Biochemist: This site on aralkylamine N-acetyltransferase from Hermetia illucens mixes greasy side chains with charged ones and loop backbone. How does a minibinder cover the former without stranding polar groups away from water?

The target is: MSPTSEVTIRLATPADMEDILHGFRTYYTAHEPLSGAHKIKKMTPVEEEYYMLVARKSLSLVATNPDQGGKLVGFLTCHIYTPRFDQEVADLLAKYPPDERFITIESIFQKMDRETNLLEVYKVDKVFALFSLGVDPSMRGKSIGFRLVEKALSMAQSLGCKIASVDCTSYYSAQIAQRLGMKCIHEIAYADFVDENGEQIFKPLPIHTHLKRFVKVF

The 63-residue starting binder is: SSMAIYYLMMELRRIARKAEKIMKENPDEDSDIYKKAKAIYDKANKELTKLLVEGMKNYGGHD

Predicted structure:
């Protein structure tokens, strides 16, 4: 009788980066509500480099399945945000000019940033930011997303961060954040995010209604 | 009014795309048409990058 092993949660290493990028290109892009709602269904070069800029920070997490030889089946990219990151992004965009897909997706996060200034609201100089959560659809129902976020929050606390944040685009990631004791401090309804003709810019599946900014204070 | 920044970024992208097409159709980098298109391309992309980065850092951590 072969043992059934639970999924392992651990820090990502450089050896995981190809598998994380594969996850971004496949199930993350297909199922993340903003990425999946865009007419262009494929990640663009600037988008890949931006997400991998964060993934390569030494604070990202992976889920691996021992029953599949340690196959990567989930990831949660994380970093400690400071204003120095803004210069890293500017340098990236100089090499990878932003396209329509990148601008459209990032514009709702910019609106969130303009309406909620975490450094000012909480009087902190850094934020432990949970950036992108991806779980292989074949592993649904095993609480992998919950375990990844739980571990990230534990790590943020042990590193001495005063707050952690996550911007949840989906109903499911918002439920995880809420169950882990994070507080929703601001939200933007997709129905209110419209173009100059009044047409809704993002039309994800109906269960996804808001971009929600969650914070955990330690 | 918060959507005004989005519309500006999309217009800057349109300008940059148009300039890039001119550069591709006129690849002699020493020509006046290429140089003028390159200047428009670089300026539009620089302003677009500024708007994208400034928006993302509304955290305001340097009071």
């Amino acid at each position: 009788m072969s043992p059934t092993s639970e999924v392992t949660i651990r820090l990502a290493t450089p050896a995981d980066m190809e598998d994380i990028l594969h996850g971004f290109r496949t199930y993350y892009t297909a199922h993340e509500p903003l990425s999946g709602a865009h007419k262009i269904k494929k990640m663009t070069p600037v988008e890949e480099e931006y997400y991998m800029l964060v993934a390569r920070k030494s604070l990202s997490l992976v889920a691996t399945n021992p029953d599949q030889g340690g196959k990567l089946v989930g990831f949660l990219t994380c970093h400690i945000y400071t204003p120095r990151f803004d210069q890293e992004v500017a340098d990236l965009l100089a090499k990878y000019p932003p396209d329509e897909r990148f601008i459209t997706i990032e514009s709702i996060f910019q609106k969130m940033d303009r309406e909620t200034n975490l450094l000012e609201v909480y009087k902190v100089d850094k934020v432990f930011a949970l950036f992108s959560l991806g779980v292989d659809p074949s592993m649904r129902g095993k609480s992998i997303g919950f375990r990844l976020v739980e571990k990230a929050l534990s790590m943020a606390q042990s590193l001495g961060c005063k707050i952690a944040s996550v911007d949840c685009t989906s109903y499911y990631s918002a439920q995880i954040a809420q169950r882990l004791g994070m507080k929703c401090i601001h939200e933007i309804a997709y129905a209110d995010f419209v173009d100059e003709n009044g047409e809704q810019i993002f039309k994800p599946l109906p269960i996804h209604t808001h971009l929600k900014r969650f914070v955990k204070v330690f | 009014s918060s959507m005004a920044i989005y519309y500006l970024m999309m217009e800057l992208r349109r300008i940059a795309r148009k300039a890039e097409k001119i550069m591709k159709e006129n690849p002699d980098e020493d020509s006046d048409i290429y140089k003028k298109a390159k200047a428009i391309y670089d300026k539009a992309n620089k302003e677009l990058t500024k708007l994208l980065v400034e928006g993302m850092k509304n955290y305001g951590g340097h009071d």

Structural biologist: We can follow that swap by swap, comparing each step with the working design, the best so far. Every structure and binding effect here is predicted, not measured.

Biochemist: Start with p.Met9Gln. This methionine in the binder's first helix rests against target Ile103.

Structural biologist: Predicted binding is far weaker, and the variant has no reliable placement. An amide is probably a poor partner for isoleucine's hydrocarbon.

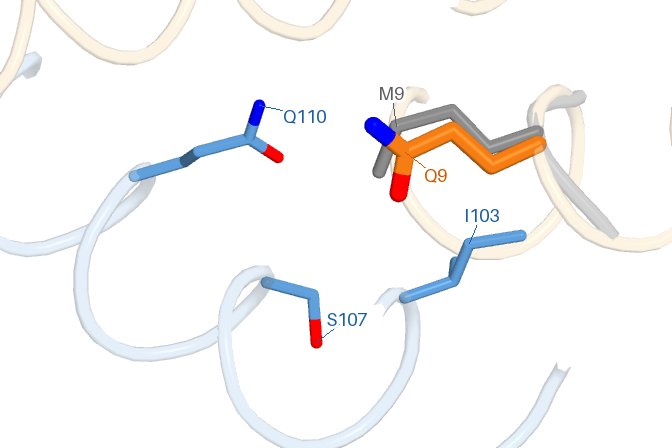
Swap p.Met9Gln overlaid on the earlier pose, with the old side chain gray, the new one orange, and target Ile103, Ser107 and Gln110 blue. In every panel, a dashed line is a polar contact in that particular model; the description keeps to bonds found in a majority of the models.

Biochemist: What about p.Asn58Glu, in the binder's tail loop? The asparagine has no consistent target contact.

Structural biologist: It scores far below the working design, with no dependable pose. The added charge may be responsible, but the contacts don't explain it.

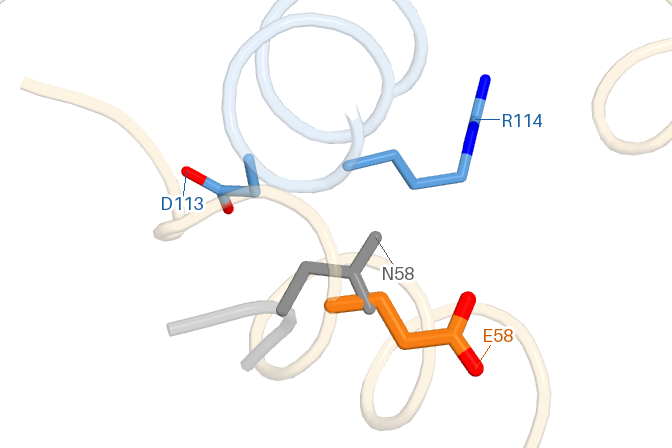
Swap p.Asn58Glu on the earlier pose, with target Asp113 and Arg114.

Biochemist: In the second helix, Val53 meets target Asp86, Val89 and Ala90. What does p.Val53Ile do?

Structural biologist: Predicted affinity decreases, and the binding geometry becomes uncertain. Why one extra carbon matters here is unclear.

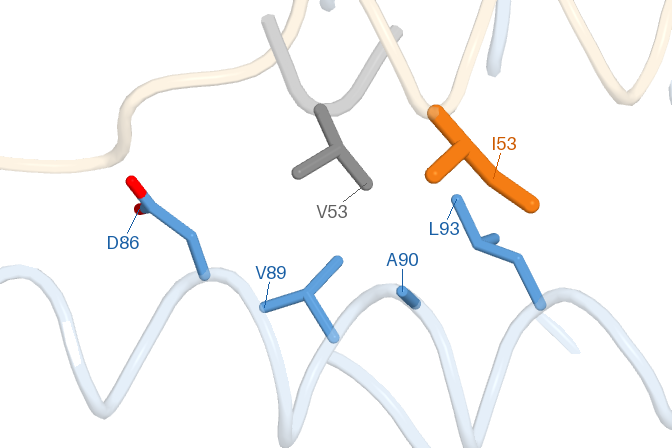
Swap p.Val53Ile with target Asp86, Val89, Ala90 and Leu93.

Biochemist: And p.Leu52Asn? The leucine sits among target Leu93, Pro98, Phe102 and Ile103, its backbone hydrogen-bonded to Gln110.

Structural biologist: That is expected to be a much weaker binder, and it cannot be placed confidently. Asparagine would likely shed water without finding polar partners in that greasy patch.

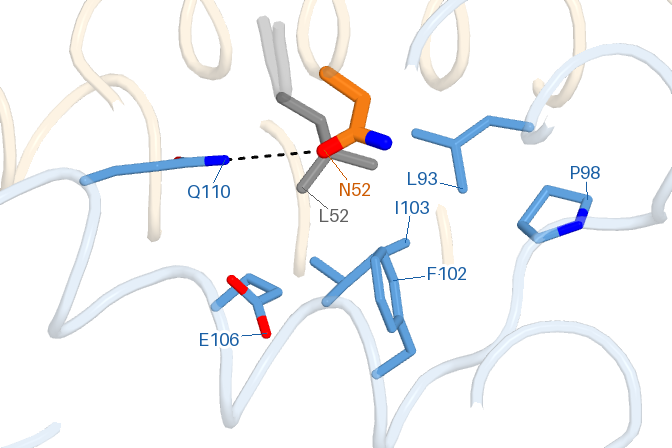
Swap p.Leu52Asn with target Leu93, Pro98, Phe102 and Ile103.

Biochemist: Binder Tyr6 touches target Ile103, Ser107, Ile201 and Thr104, hydrogen-bonding to the threonine. How does p.Tyr6Asn fare?

Structural biologist: Predicted binding is sharply reduced. No trustworthy pose emerges; presumably asparagine is too short to replace the ring and its hydroxyl.

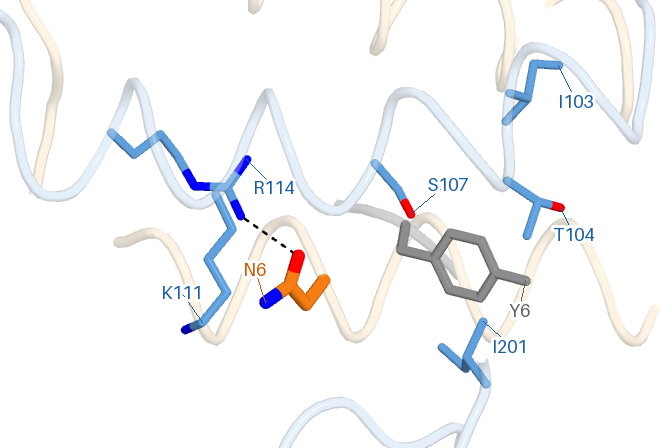
Swap p.Tyr6Asn with target Ile103, Thr104, Ser107 and Ile201.

Biochemist: Take p.Met10Tyr, where methionine lies against target Glu100 and Ile103.

Structural biologist: It scores far below the working design, still the starting sequence, and its placement is unresolved. A rigid ring may not fit where a flexible chain does.

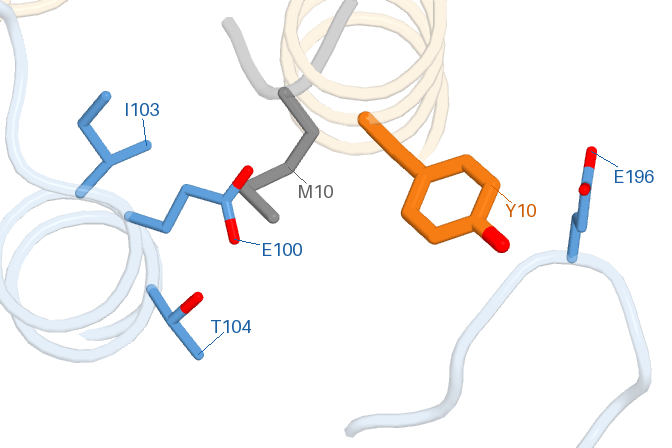
Swap p.Met10Tyr with target Glu100, Ile103 and Thr104.

Biochemist: The next step pairs p.Arg17Met with p.Tyr59Asn. The first-helix arginine grazes target Glu100, and the tail tyrosine leans on target Asp113.

Structural biologist: Predicted binding is improved, and both enter the working design. The pose shifts: Met17 has no steady partner, while Asn59 brushes target Tyr50, Asp113 and Phe131. Binder Arg13 gains a hydrogen bond to the backbone of target Pro98, and binder Met56 reaches target Glu106. That reseating may explain the gain, but neither swap can be credited alone.

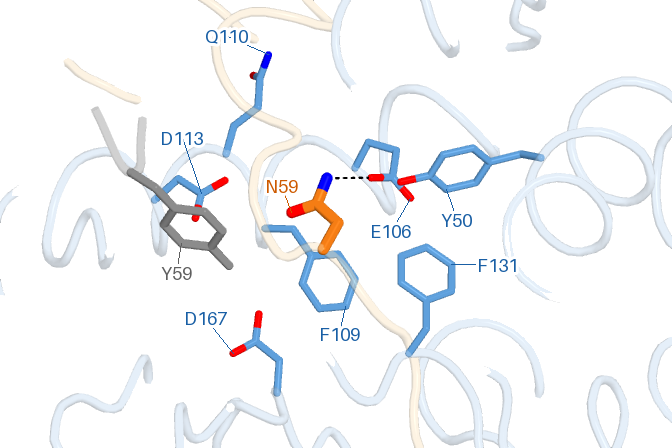
Swap p.Tyr59Asn, the old binder overlaid on the new pose, with target Tyr50, Asp113 and Phe131.

Biochemist: Tail residue Met56 now nestles among target Tyr50, Val89, Phe102 and Glu106. What follows from p.Met56Asn?

Structural biologist: Predicted affinity decreases steeply, leaving no credible pose. This largely nonpolar pocket seems to need a longer, greasier side chain than asparagine.

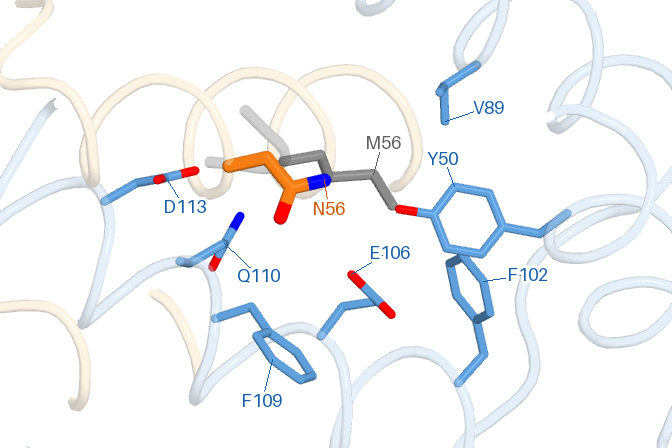
Swap p.Met56Asn on the earlier pose, with target Tyr50, Val89, Phe102 and Glu106.

Biochemist: And p.Tyr6Asn in this background? The tyrosine still hydrogen-bonds to target Thr104 and touches Ser107 and Ile201.

Structural biologist: Again predicted binding is far weaker, with no settled placement. The tyrosine apparently matters in both poses.

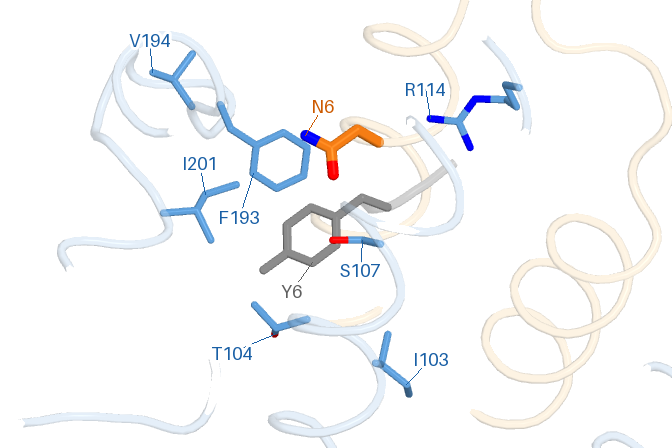
Swap p.Tyr6Asn with target Thr104, Ser107 and Ile201.

Biochemist: On the binder's second helix, Thr49 contacts target Ala90 and Leu93. What about p.Thr49Ile?

Structural biologist: It scores far above the working design and replaces it. Isoleucine keeps both contacts and adds target Ala94, while the backbone of binder Met56 gains a hydrogen bond to target Tyr81. Trading a hydroxyl for hydrocarbon likely suits this nonpolar helix face.

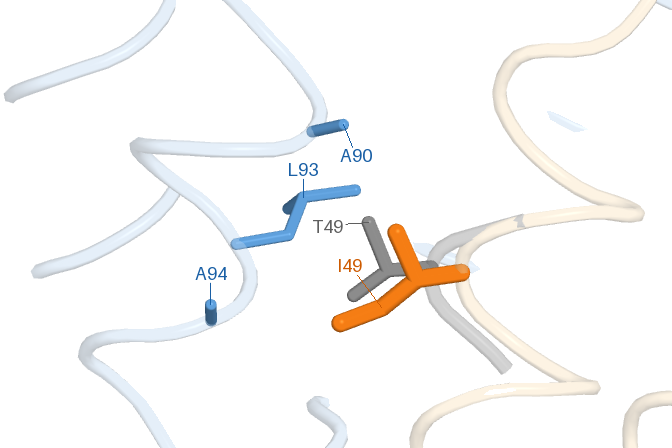
Swap p.Thr49Ile with target Ala90, Leu93 and Ala94.

Biochemist: One turn along, Val53 touches target Val89 and Ala90. How does p.Val53Phe do?

Structural biologist: Predicted binding is reduced. The ring meets target Asp86 and Ala90 but not Val89. Binder Met17 and Glu20 gain target Pro97, yet binder Leu52 loses target Leu93, and the bond to target Tyr81 goes. The bulk may nudge its neighbours out of place.

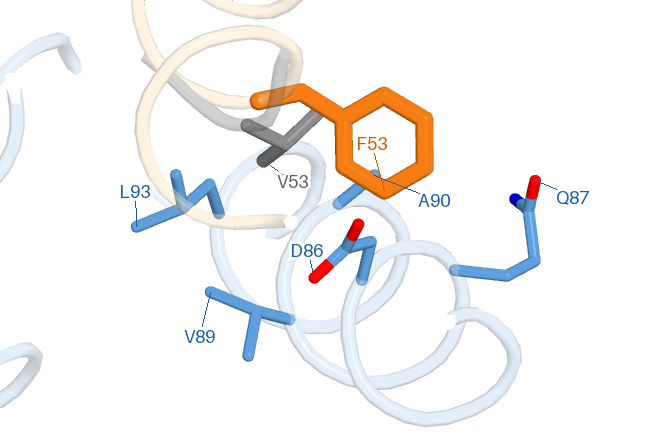
Swap p.Val53Phe with target Asp86, Val89, Ala90 and Leu93.

Biochemist: Now p.Leu52Asn with p.His62Arg. The leucine contacts target Leu93, Phe102, Ile103 and Gln110; the tail histidine skims target Ser132 and Asp167.

Structural biologist: Predicted affinity decreases greatly, and the pose is unreliable. Losing the leucine could suffice, given its earlier result, so the arginine's effect is unknown.

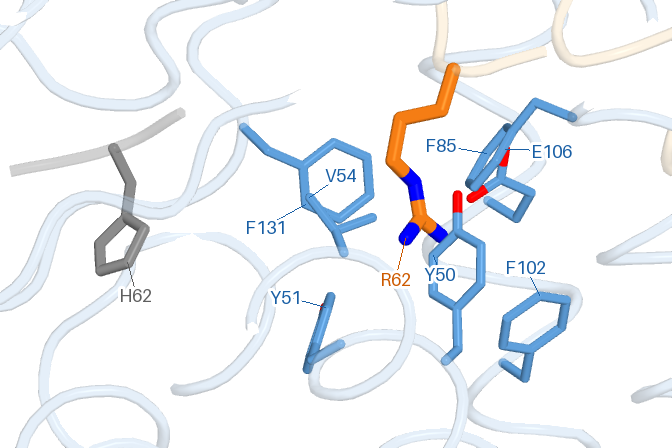
Swap p.His62Arg on the earlier pose, with target Tyr50, Tyr51 and Phe131.

Biochemist: The binder's terminal Asp63 has no stable target contact. What does p.Asp63Ile bring?

Structural biologist: Predicted binding is stronger, so the swap is kept. Isoleucine lodges against target Ser132, Leu133, Val166, Cys168 and Ser173. Its backbone hydrogen-bonds to the backbones of target Asp167 and Thr169, and to the Thr169 and Ser173 side chains. Elsewhere, binder Tyr6, Glu20 and Met56 gain target Ile103, Pro97 and Phe102 respectively, though the bond to target Tyr81 is lost. Hydrocarbon is easier to bury than carboxylate, which probably lets the tail anchor.

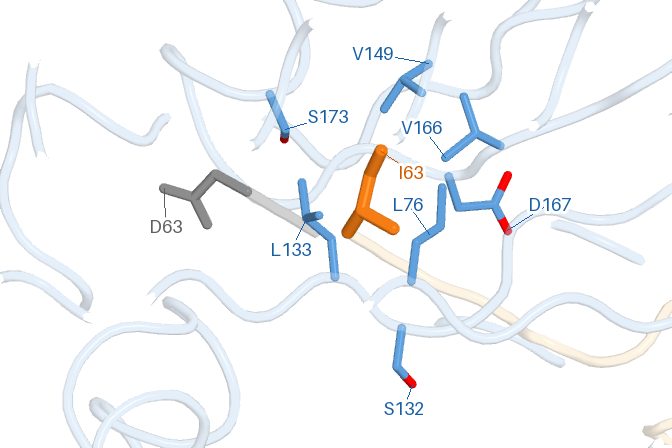
Swap p.Asp63Ile, the old binder overlaid on the new pose, with target Ser132, Leu133, Val166 and Ser173.

Biochemist: Binder Ile49 spans target Ala90, Leu93 and Ala94. What happens with p.Ile49Val?

Structural biologist: Predicted binding is essentially unchanged, and isoleucine stays. Valine gives up target Ala94, and binder Glu20 and Asn59 lose target Pro97 and Tyr81. Since valine is about threonine's size, nonpolar character seems more important here than reach.

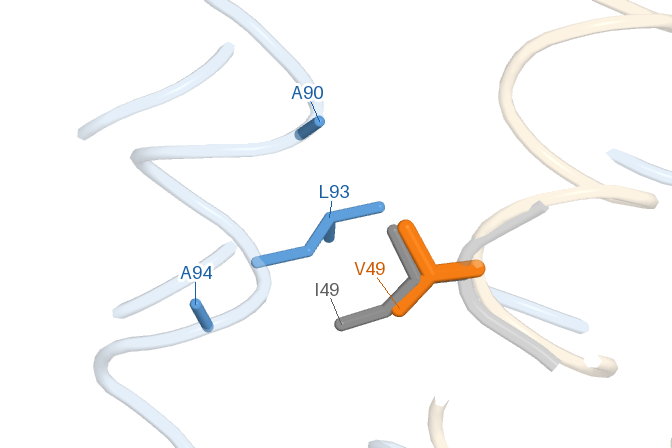
Swap p.Ile49Val with target Ala90, Leu93 and Ala94.

Biochemist: And p.Ile5Tyr, where the first helix lies against target Arg114?

Structural biologist: It scores about level and is not adopted. Tyrosine keeps that contact, although binder Tyr6 and Asn59 lose target Ile103 and Tyr81. Either side chain can apparently lie along the arginine.

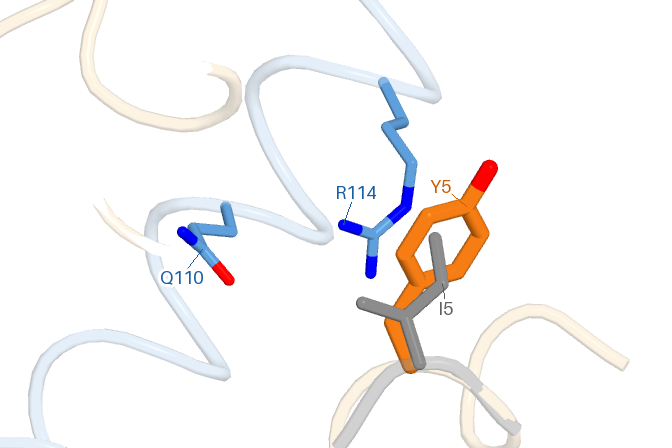
Swap p.Ile5Tyr with target Gln110 and Arg114.

Biochemist: Nearby, binder Met3 rests on target Phe193. What about p.Met3Gln?

Structural biologist: Predicted affinity holds about steady, so methionine remains. Glutamine retains the contact and hydrogen-bonds to the backbone of target Val194, perhaps just repaying the cost of taking its amide out of water.

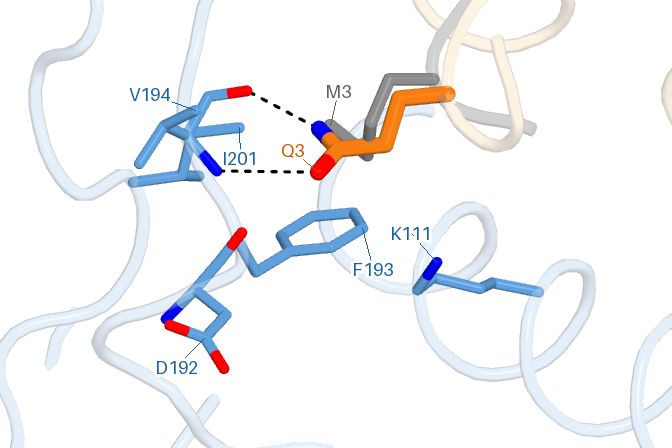
Swap p.Met3Gln with target Phe193 and Val194.

Biochemist: Leu48, in the binder's second helix, touches target Pro98 and Ile103. How does p.Leu48Ala fare?

Structural biologist: It is expected to be a far weaker binder. Alanine reaches only Pro98. Other contacts rearrange, with binder Asn45 gaining target Pro98, binder Met17 and Tyr41 losing it, and binder Met56 leaving target Glu106. The truncation probably opens a gap over target Ile103.

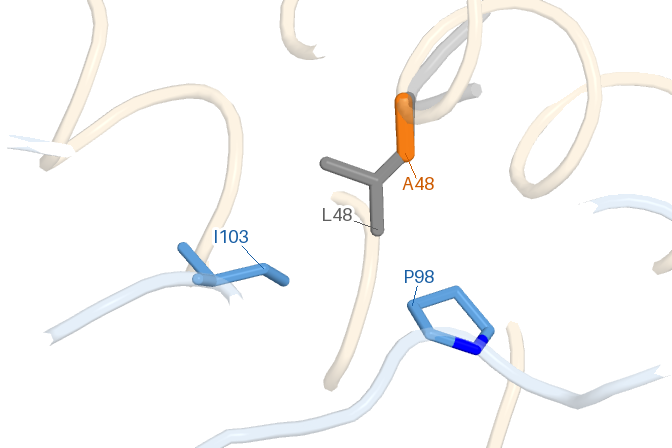
Swap p.Leu48Ala with target Pro98 and Ile103.

Biochemist: What does p.Val53Ile do in the current working design, where valine meets target Asp86, Val89 and Ala90?

Structural biologist: Predicted binding is about unchanged, and valine stays. Isoleucine touches the same residues. This swap scores below the starting design when made there, so its effect appears to depend on the surrounding interface.

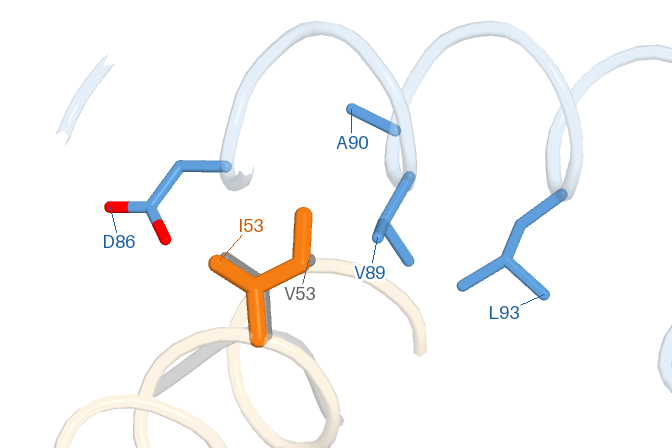
Swap p.Val53Ile with target Asp86, Val89, Ala90 and Leu93.

Biochemist: Which design ranks highest overall?

Structural biologist: The one carrying p.Arg17Met, p.Thr49Ile, p.Tyr59Asn and p.Asp63Ile. It scores far above the start, with a confidently predicted interface.

Its sequence is: SSMAIYYLMMELRRIAMKAEKIMKENPDEDSDIYKKAKAIYDKANKELIKLLVEGMKNNGGHI

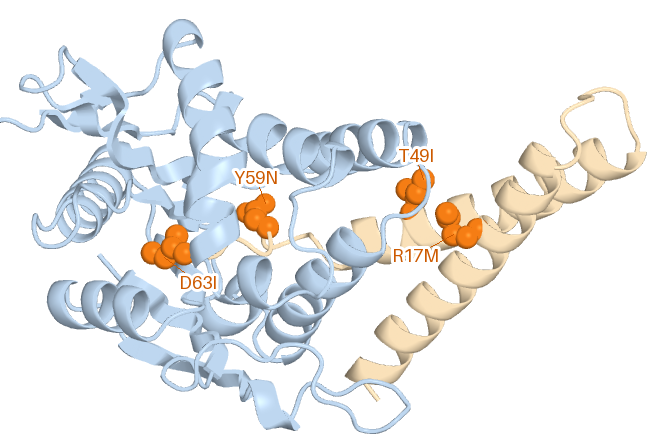
The whole final complex, target pale blue and binder pale orange, with side chains that differ from the start as orange spheres.

Biochemist: So what does this target want from a binder?

Structural biologist: The predictions favor a nonpolar core around target Ile103, built from binder Met9, Met10, Leu48 and Leu52, with binder Tyr6 adding a ring and a hydrogen bond to target Thr104. Along the target helix bearing Ala90, they favor isoleucine or valine at binder position 49 and a compact valine at 53. In the tail, they favor Met56 beside target Tyr50 and Phe102, and a nonpolar residue 63 whose backbone pairs with target Asp167 and Thr169. Binder positions 3 and 5 look more forgiving.

They argue against amides at binder positions 6, 9, 52 and 56, aromatic rings at 10 and 53, alanine at 48 and glutamate at 58. An extra hydrogen bond alone need not raise predicted affinity; matching side-chain size and polarity to each patch appears to count for more.